Scientist: The target is the large ribosomal subunit protein bL12 C-terminal domain-containing protein from Streptomyces.

Target sequence: MDMALLFLFPLLGLLAWNIESRIERVNRKVSRLERKIDLILDQLGLQEENPELARIADLARTGQKIKAIKAYREFTGEGLAEAKNAVERLATRA

Starting antibody Fv, with heavy (H:) and light (L:) chains each numbered sequentially: VH: EVQLQQSGTVLARPGTSVKMSCKASGYTFTDYQIHWVKQRPGQGLEWIGSIYPKNGVTNYKQKFKGKAKLTAVTSASTAYMEVNSLTNEDSAVYYCTRDGDYVDFAYWGQGTLVTVSA VL: DIQMTQTTSSLSASLGDRVTIGCRASQDLRIYVNWYQQKPDGAVRLLIYYSSKLESGVPSRFSGSGSGTHFSLTISNLEQEDIGTYFCHQDWYDEDTFGSGTKLEIK

Colleague: Every structure and change in binding here is a prediction rather than a measurement.

Scientist: The first round is H:Y52K. Is binding to the target tightened or loosened?

Colleague: Loosened greatly, by the look of the prediction. In CDR-H2, H:Tyr52 lies against Thr62 and Gly63 of the target, whose residues carry no prefix. With lysine, no reliable pose emerges. Glycine leaves the backbone exposed, which probably suits a flat ring better than a flexible, charged chain. We keep the starting design.

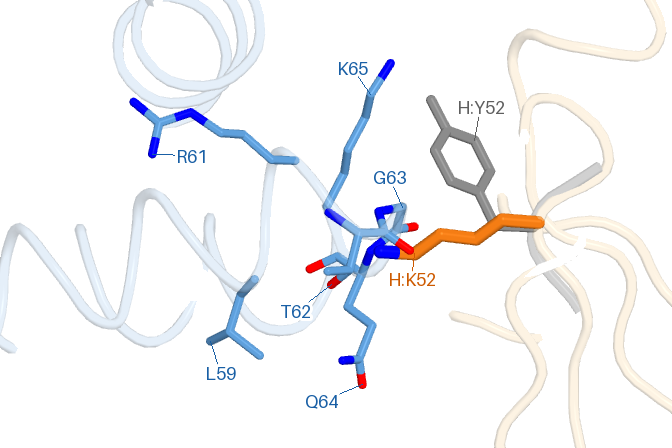
H:Y52K laid onto the earlier pose near Thr62 and Gly63, with the old side chain gray, the new one orange and target residues blue. Each close-up shows one of several predicted models, with close polar atoms joined by dashes; only those that persist from model to model count as bonds in the text.

Scientist: Do L:D91Y and L:W92H together improve binding?

Colleague: No, they are predicted to make it worse. In CDR-L3, L:Asp91 forms a salt bridge with Lys70 and hydrogen-bonds through its backbone to Lys67 and Lys70, while L:Trp92 rests on Lys70 and Glu74. The variant's placement is uncertain. Losing the acid beside a lysine is a plausible cause, but the two edits can't be separated, and both are dropped.

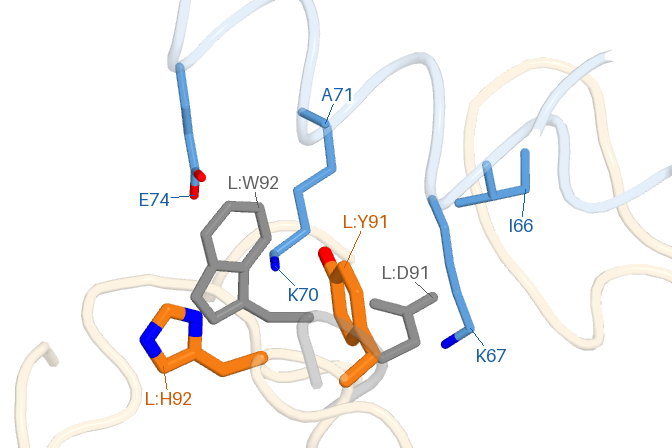
L:D91Y and L:W92H beside Lys67, Lys70 and Glu74.

Scientist: Is the variant with H:D104W and L:W92I predicted to bind more strongly?

Colleague: No, it appears to bind more weakly. H:Asp104, in CDR-H3, pairs with Lys67, and tryptophan cannot supply that charge. Isoleucine meanwhile replaces the ring over Lys70 and Glu74 with a branched chain. Either could hurt, and without a dependable pose I can't apportion the loss. Neither is kept.

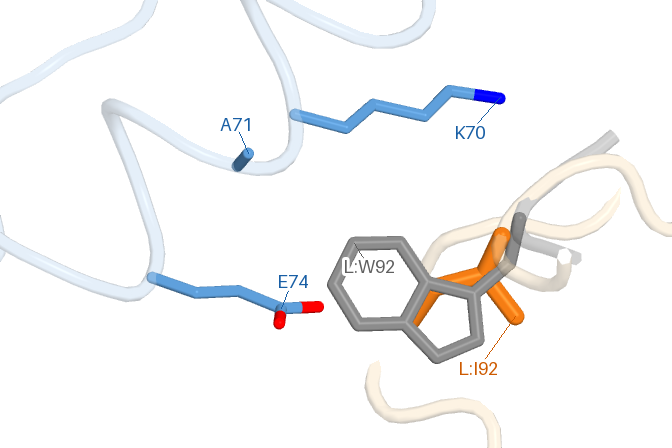
L:W92I near Lys70, Ala71 and Glu74.

Scientist: Tell me whether L:W92F alone raises, lowers or preserves binding.

Colleague: It raises predicted binding. L:Phe92 covers Lys70 and Glu74 as tryptophan did, so a smaller, nonpolar ring seems sufficient against the carbon stretches of those side chains. Elsewhere, H:Val57 gains contact with Thr62 and H:Asn59 with Gln64, and H:Asp101 trades packing on Lys84 for a salt bridge. H:Tyr52 lets go of Thr62, and H:Tyr102 of Lys84. The gain may come from this wider resettling. This becomes the best design so far.

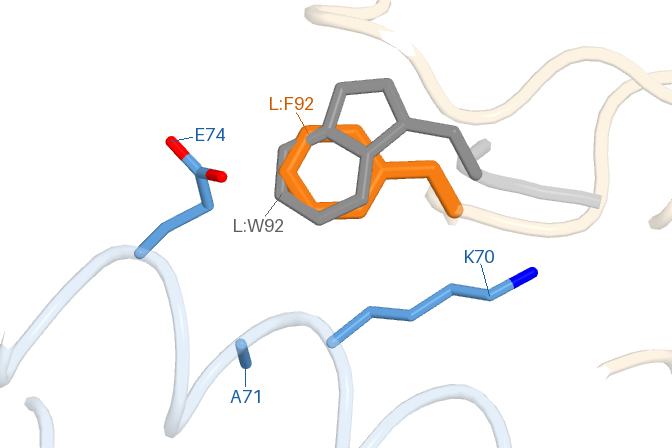
L:W92F near Lys70, Ala71 and Glu74.

Scientist: Does binding rise after H:Q33E?

Colleague: No, it is predicted to fall steeply. H:Gln33, in CDR-H1, sits against Gly63 in a target loop and hydrogen-bonds to its backbone. The glutamate variant has no trustworthy pose. Glutamate is nearly the same shape, but it cannot donate a hydrogen bond, and its charge may be costly to bury there. Glutamine stays.

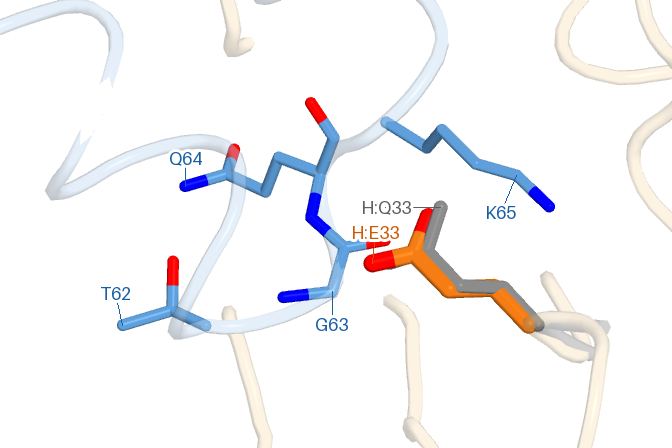
H:Q33E laid onto the earlier pose near Gly63 and Gln64.

Scientist: Say whether H:D104E raises binding.

Colleague: It does, in the prediction. Both acids touch Ile66 and form a salt bridge with Lys67, so the extra methylene may simply allow a more comfortable reach. H:Gln33 picks up Gln64, H:Tyr52 regains Thr62, and H:Asp99 meets Ile66. In exchange, H:Asn59 leaves Gln64, H:Asp101 loses its bridge to Lys84, and H:Tyr102 loses a backbone hydrogen bond to Lys70. The best design so far now carries L:W92F and H:D104E.

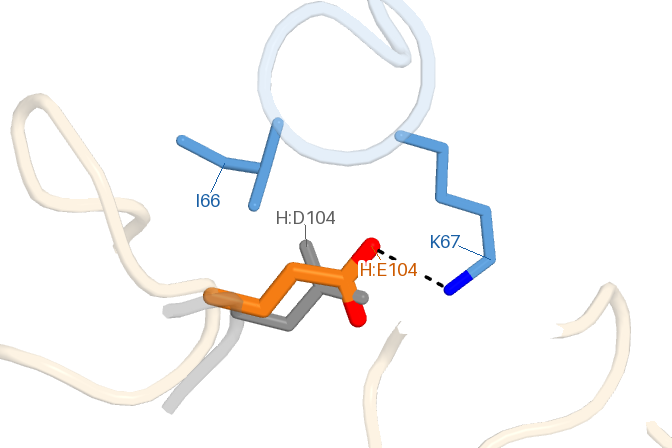
H:D104E beside Ile66 and Lys67.

Scientist: With L:D94Y, is binding tightened or loosened?

Colleague: Much loosened, going by the model. L:Asp94, in CDR-L3, only grazes Lys67. Tyrosine packs against Leu59 and Lys67 and makes a backbone hydrogen bond to Lys67. H:Glu104 also gains packing on that lysine, while L:Tyr93 loses its backbone bond to it. The added contacts don't explain so large a drop, though removing negative charge near Lys67 may contribute. We discard the edit.

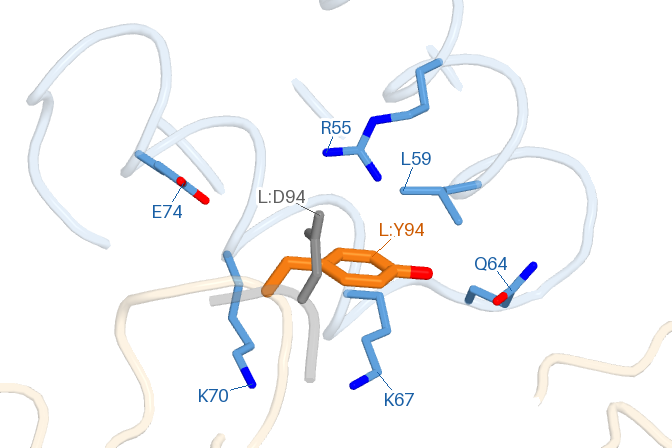
L:D94Y near Leu59 and Lys67, with the old binder laid onto the new pose.

Scientist: Does H:N55T improve binding?

Colleague: No, it's predicted to be roughly neutral. H:Asn55, in CDR-H2, hydrogen-bonds to the backbone of Arg61, whereas the shorter threonine hardly reaches that residue. The bond seems worth little, perhaps because water can replace it. Asparagine remains.

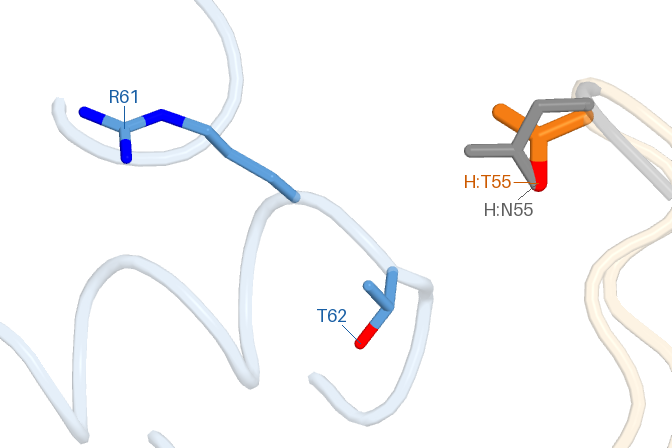
H:N55T near Arg61 and Thr62.

Scientist: Is the L:Y93F variant predicted to bind more strongly?

Colleague: No, it appears comparable. L:Tyr93, in CDR-L3, bonds to Lys67 through its backbone, and with phenylalanine that contact fades to a light touch. The hydroxyl has no target partner, which may be why removing it matters so little. The edit isn't adopted in this round.

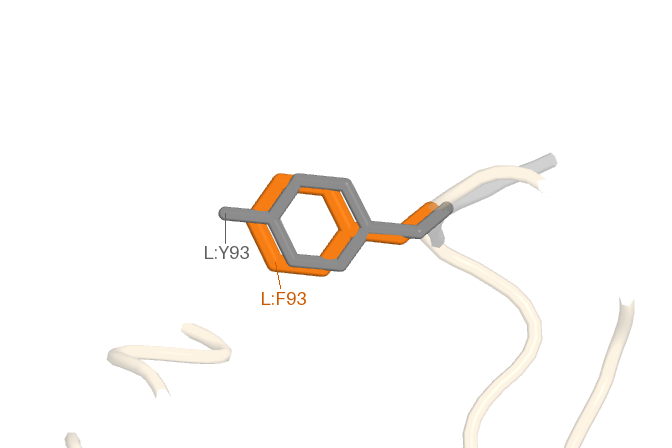
L:Y93F, with no target residue close enough to be drawn.

Scientist: Does combining L:Y50V with L:Y93F raise, lower or preserve binding?

Colleague: It raises it, as modelled. In CDR-L2, L:Tyr50 lies against Lys70, Arg73 and Leu80, while valine keeps only Leu80, a natural hydrophobic partner. L:Phe93 holds the backbone bond to Lys67 this time, and H:Tyr102 recovers its backbone bond to Lys70. Since L:Y93F alone changed little, valine is the likelier cause, perhaps by relieving crowding around Lys70. Both edits join the best design so far.

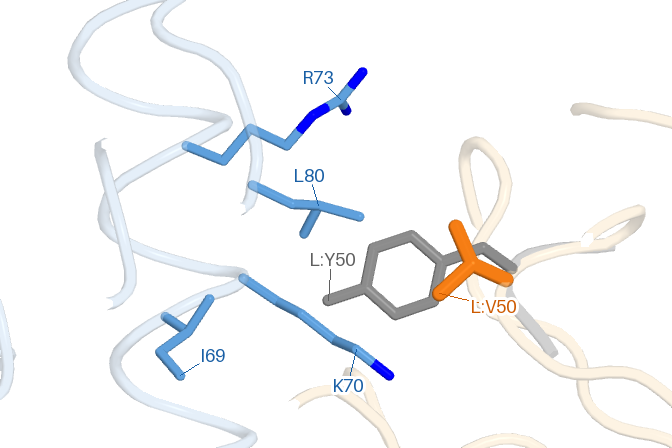
L:Y50V among Ile69, Lys70, Arg73 and Leu80.

Scientist: Does binding rise after L:Y32Q?

Colleague: No, the prediction has it falling sharply. L:Tyr32, in CDR-L1, packs against Lys70 and Glu74 and hydrogen-bonds to Arg73 and Glu74, all on a target helix. With glutamine, the complex has no convincing arrangement. An amide can make hydrogen bonds, but it probably lacks the ring's reach and packing surface. Tyrosine is retained.

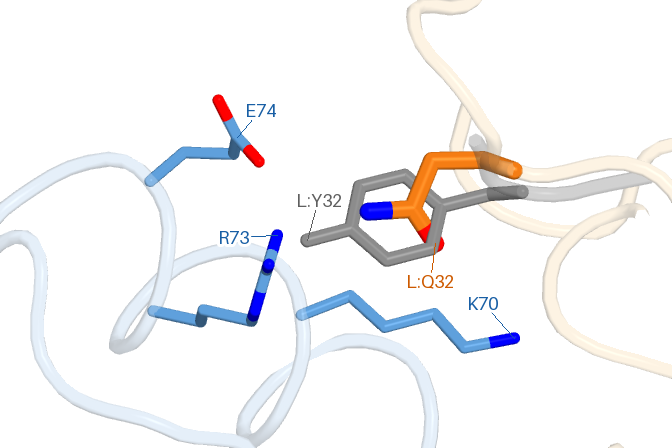
L:Y32Q laid onto the earlier pose near Lys70, Arg73 and Glu74.

Scientist: Say whether H:V57A raises binding.

Colleague: It doesn't; predicted binding is flat. H:Val57, in CDR-H2, rests on Thr62, and alanine still does. A small side chain seems enough for that contact, but brings no advantage, so valine stays.

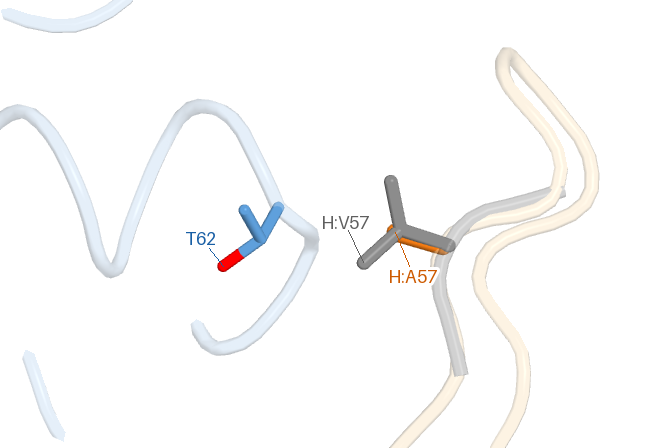
H:V57A beside Thr62.

Scientist: H:N55T comes up again, now with L:Val50 and L:Phe93 present. Is binding tightened or loosened?

Colleague: Seemingly neither, according to the prediction. Threonine again gives up the hydrogen bond to the Arg61 backbone and only brushes the residue. The same result in both backgrounds supports the view that this bond is dispensable. The best design so far is unchanged.

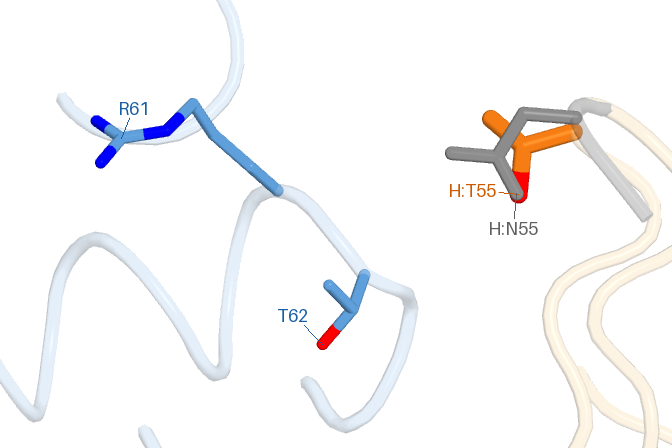
H:N55T beside Arg61 and Thr62.

Scientist: Does the reversal L:F93Y improve binding?

Colleague: No, the modelled effect is about neutral. Either ring allows the backbone hydrogen bond to Lys67. This round also leaves L:Val50 without its companion edit, and the earlier gain survives, which points to L:Y50V as its source. We carry on with phenylalanine.

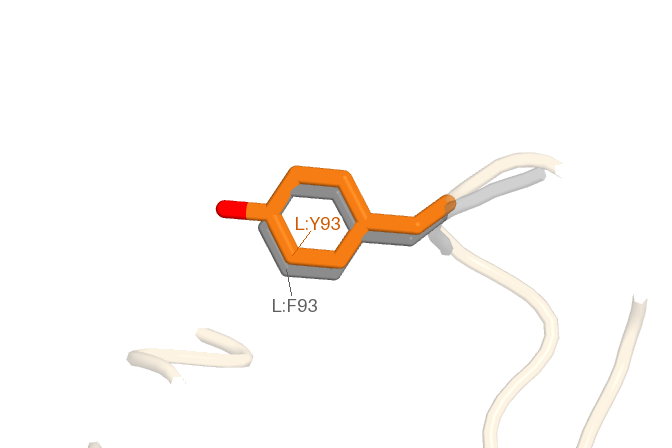
L:F93Y, with no target residue near enough to be shown.

Scientist: Is the H:D31G variant predicted to bind more strongly?

Colleague: No, it looks much the same. H:Asp31, in CDR-H1, has only a glancing contact with Lys65, and glycine has no lasting contact at all. An acid this loosely associated with a lysine apparently contributes little. The edit is set aside.

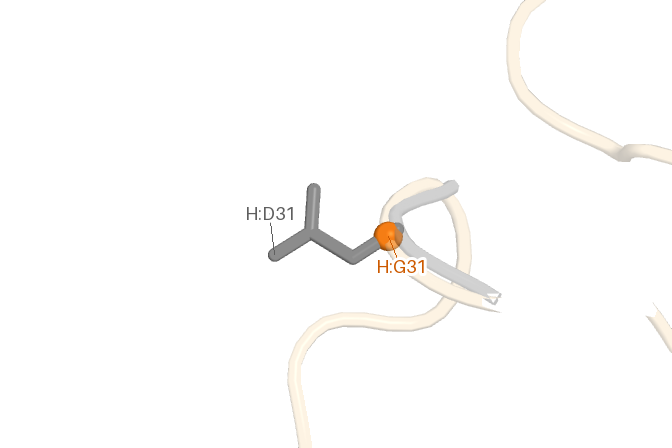
H:D31G, with no target residue within drawing range.

Scientist: Tell me whether H:E104Y raises, lowers or preserves binding.

Colleague: It lowers predicted binding by a wide margin. Tyrosine still touches Ile66, but the salt bridge from this position to Lys67 is gone. L:Asp94 gains a bridge to Lys67 and L:Asp91 a backbone bond to Lys70, yet H:Gln33 loses Gln64, H:Asn55 loses Arg61 and H:Val57 loses Thr62. A bulky neutral ring may both remove a useful charge and displace the heavy chain. That would also fit the earlier variant containing H:D104W. Glutamate stays.

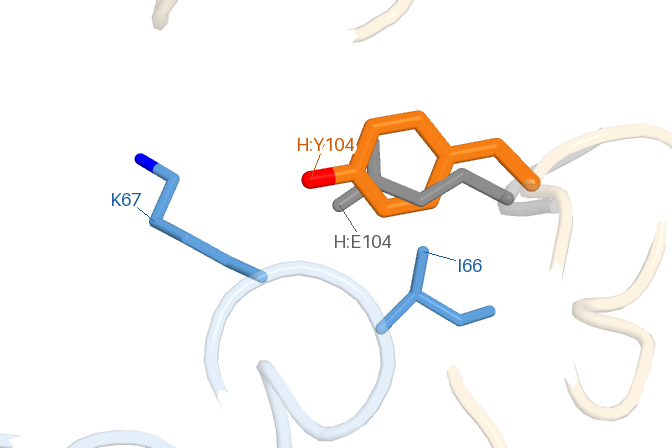
H:E104Y beside Ile66 and Lys67.

Scientist: Does binding rise after L:Y32K?

Colleague: No, it is computed to fall a long way. Lysine might in principle pair with Glu74, but it would also sit beside the positive Lys70 and Arg73, and no credible pose results. Since neutral glutamine fares badly too, the common cause is probably the loss of tyrosine's combined packing and hydrogen bonding. The edit is not kept.

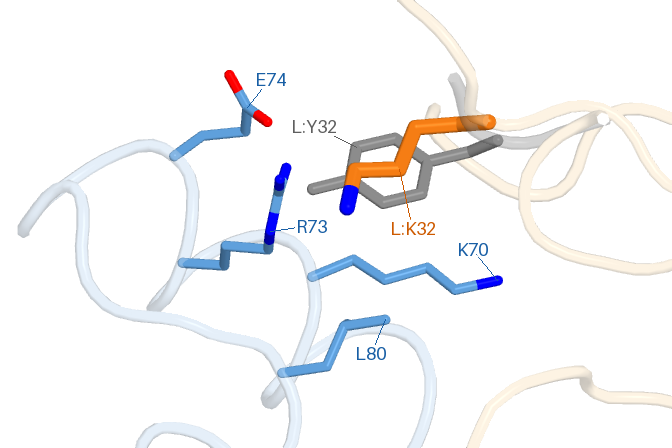
L:Y32K laid onto the earlier pose near Lys70, Arg73 and Glu74.

Scientist: Which design is best overall?

Colleague: The one carrying H:D104E, L:Y50V, L:W92F and L:Y93F. It is predicted to bind far better than the starting design, although its modelled interface is only moderately confident.

Its sequences are: VH: EVQLQQSGTVLARPGTSVKMSCKASGYTFTDYQIHWVKQRPGQGLEWIGSIYPKNGVTNYKQKFKGKAKLTAVTSASTAYMEVNSLTNEDSAVYYCTRDGDYVEFAYWGQGTLVTVSA VL: DIQMTQTTSSLSASLGDRVTIGCRASQDLRIYVNWYQQKPDGAVRLLIYVSSKLESGVPSRFSGSGSGTHFSLTISNLEQEDIGTYFCHQDFFDEDTFGSGTKLEIK

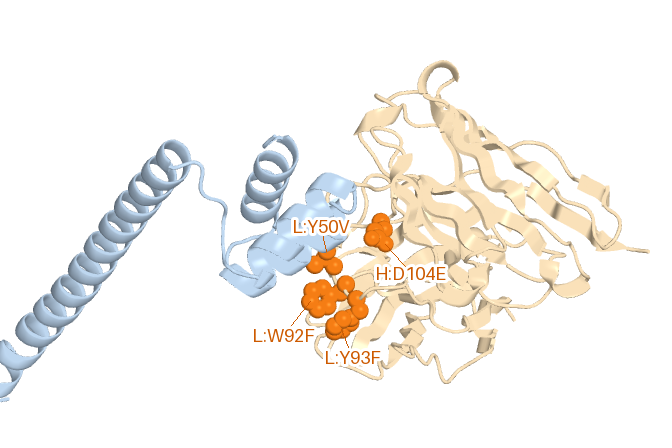
The whole final complex, with the target pale blue, the binder pale orange and side chains that differ from the start as orange spheres.

Scientist: What does this target want from a binder?

Colleague: The predictions favor acids around its lysines. H:Glu104 and L:Asp96 pair with Lys67, and L:Asp91 with Lys70. At H:104, glutamate is preferred to aspartate, and L:Asp94 is worth keeping despite its slight contact. Over Lys70 and Glu74, they favor tyrosine at L:32, which also bonds to Arg73, and phenylalanine rather than tryptophan at L:92. Against Leu80, the small hydrophobic valine at L:50 does better than tyrosine. Around Gly63, they favor the ring of H:Tyr52 and the neutral amide of H:Gln33.

Other modelled contacts include L:Arg30 with Glu74, H:Asp99 with Ile66, H:Asp101 with Lys84, and H:Tyr102 with Lys70, Leu80, Ala81 and Lys84, but no edit tests them. H:31, H:55, H:57 and L:93 tolerate the replacements tried. The predictions argue against swapping the acids near Lys67 for aromatic rings, placing a charge against Gly63, or trading L:Tyr32 for a flexible polar side chain.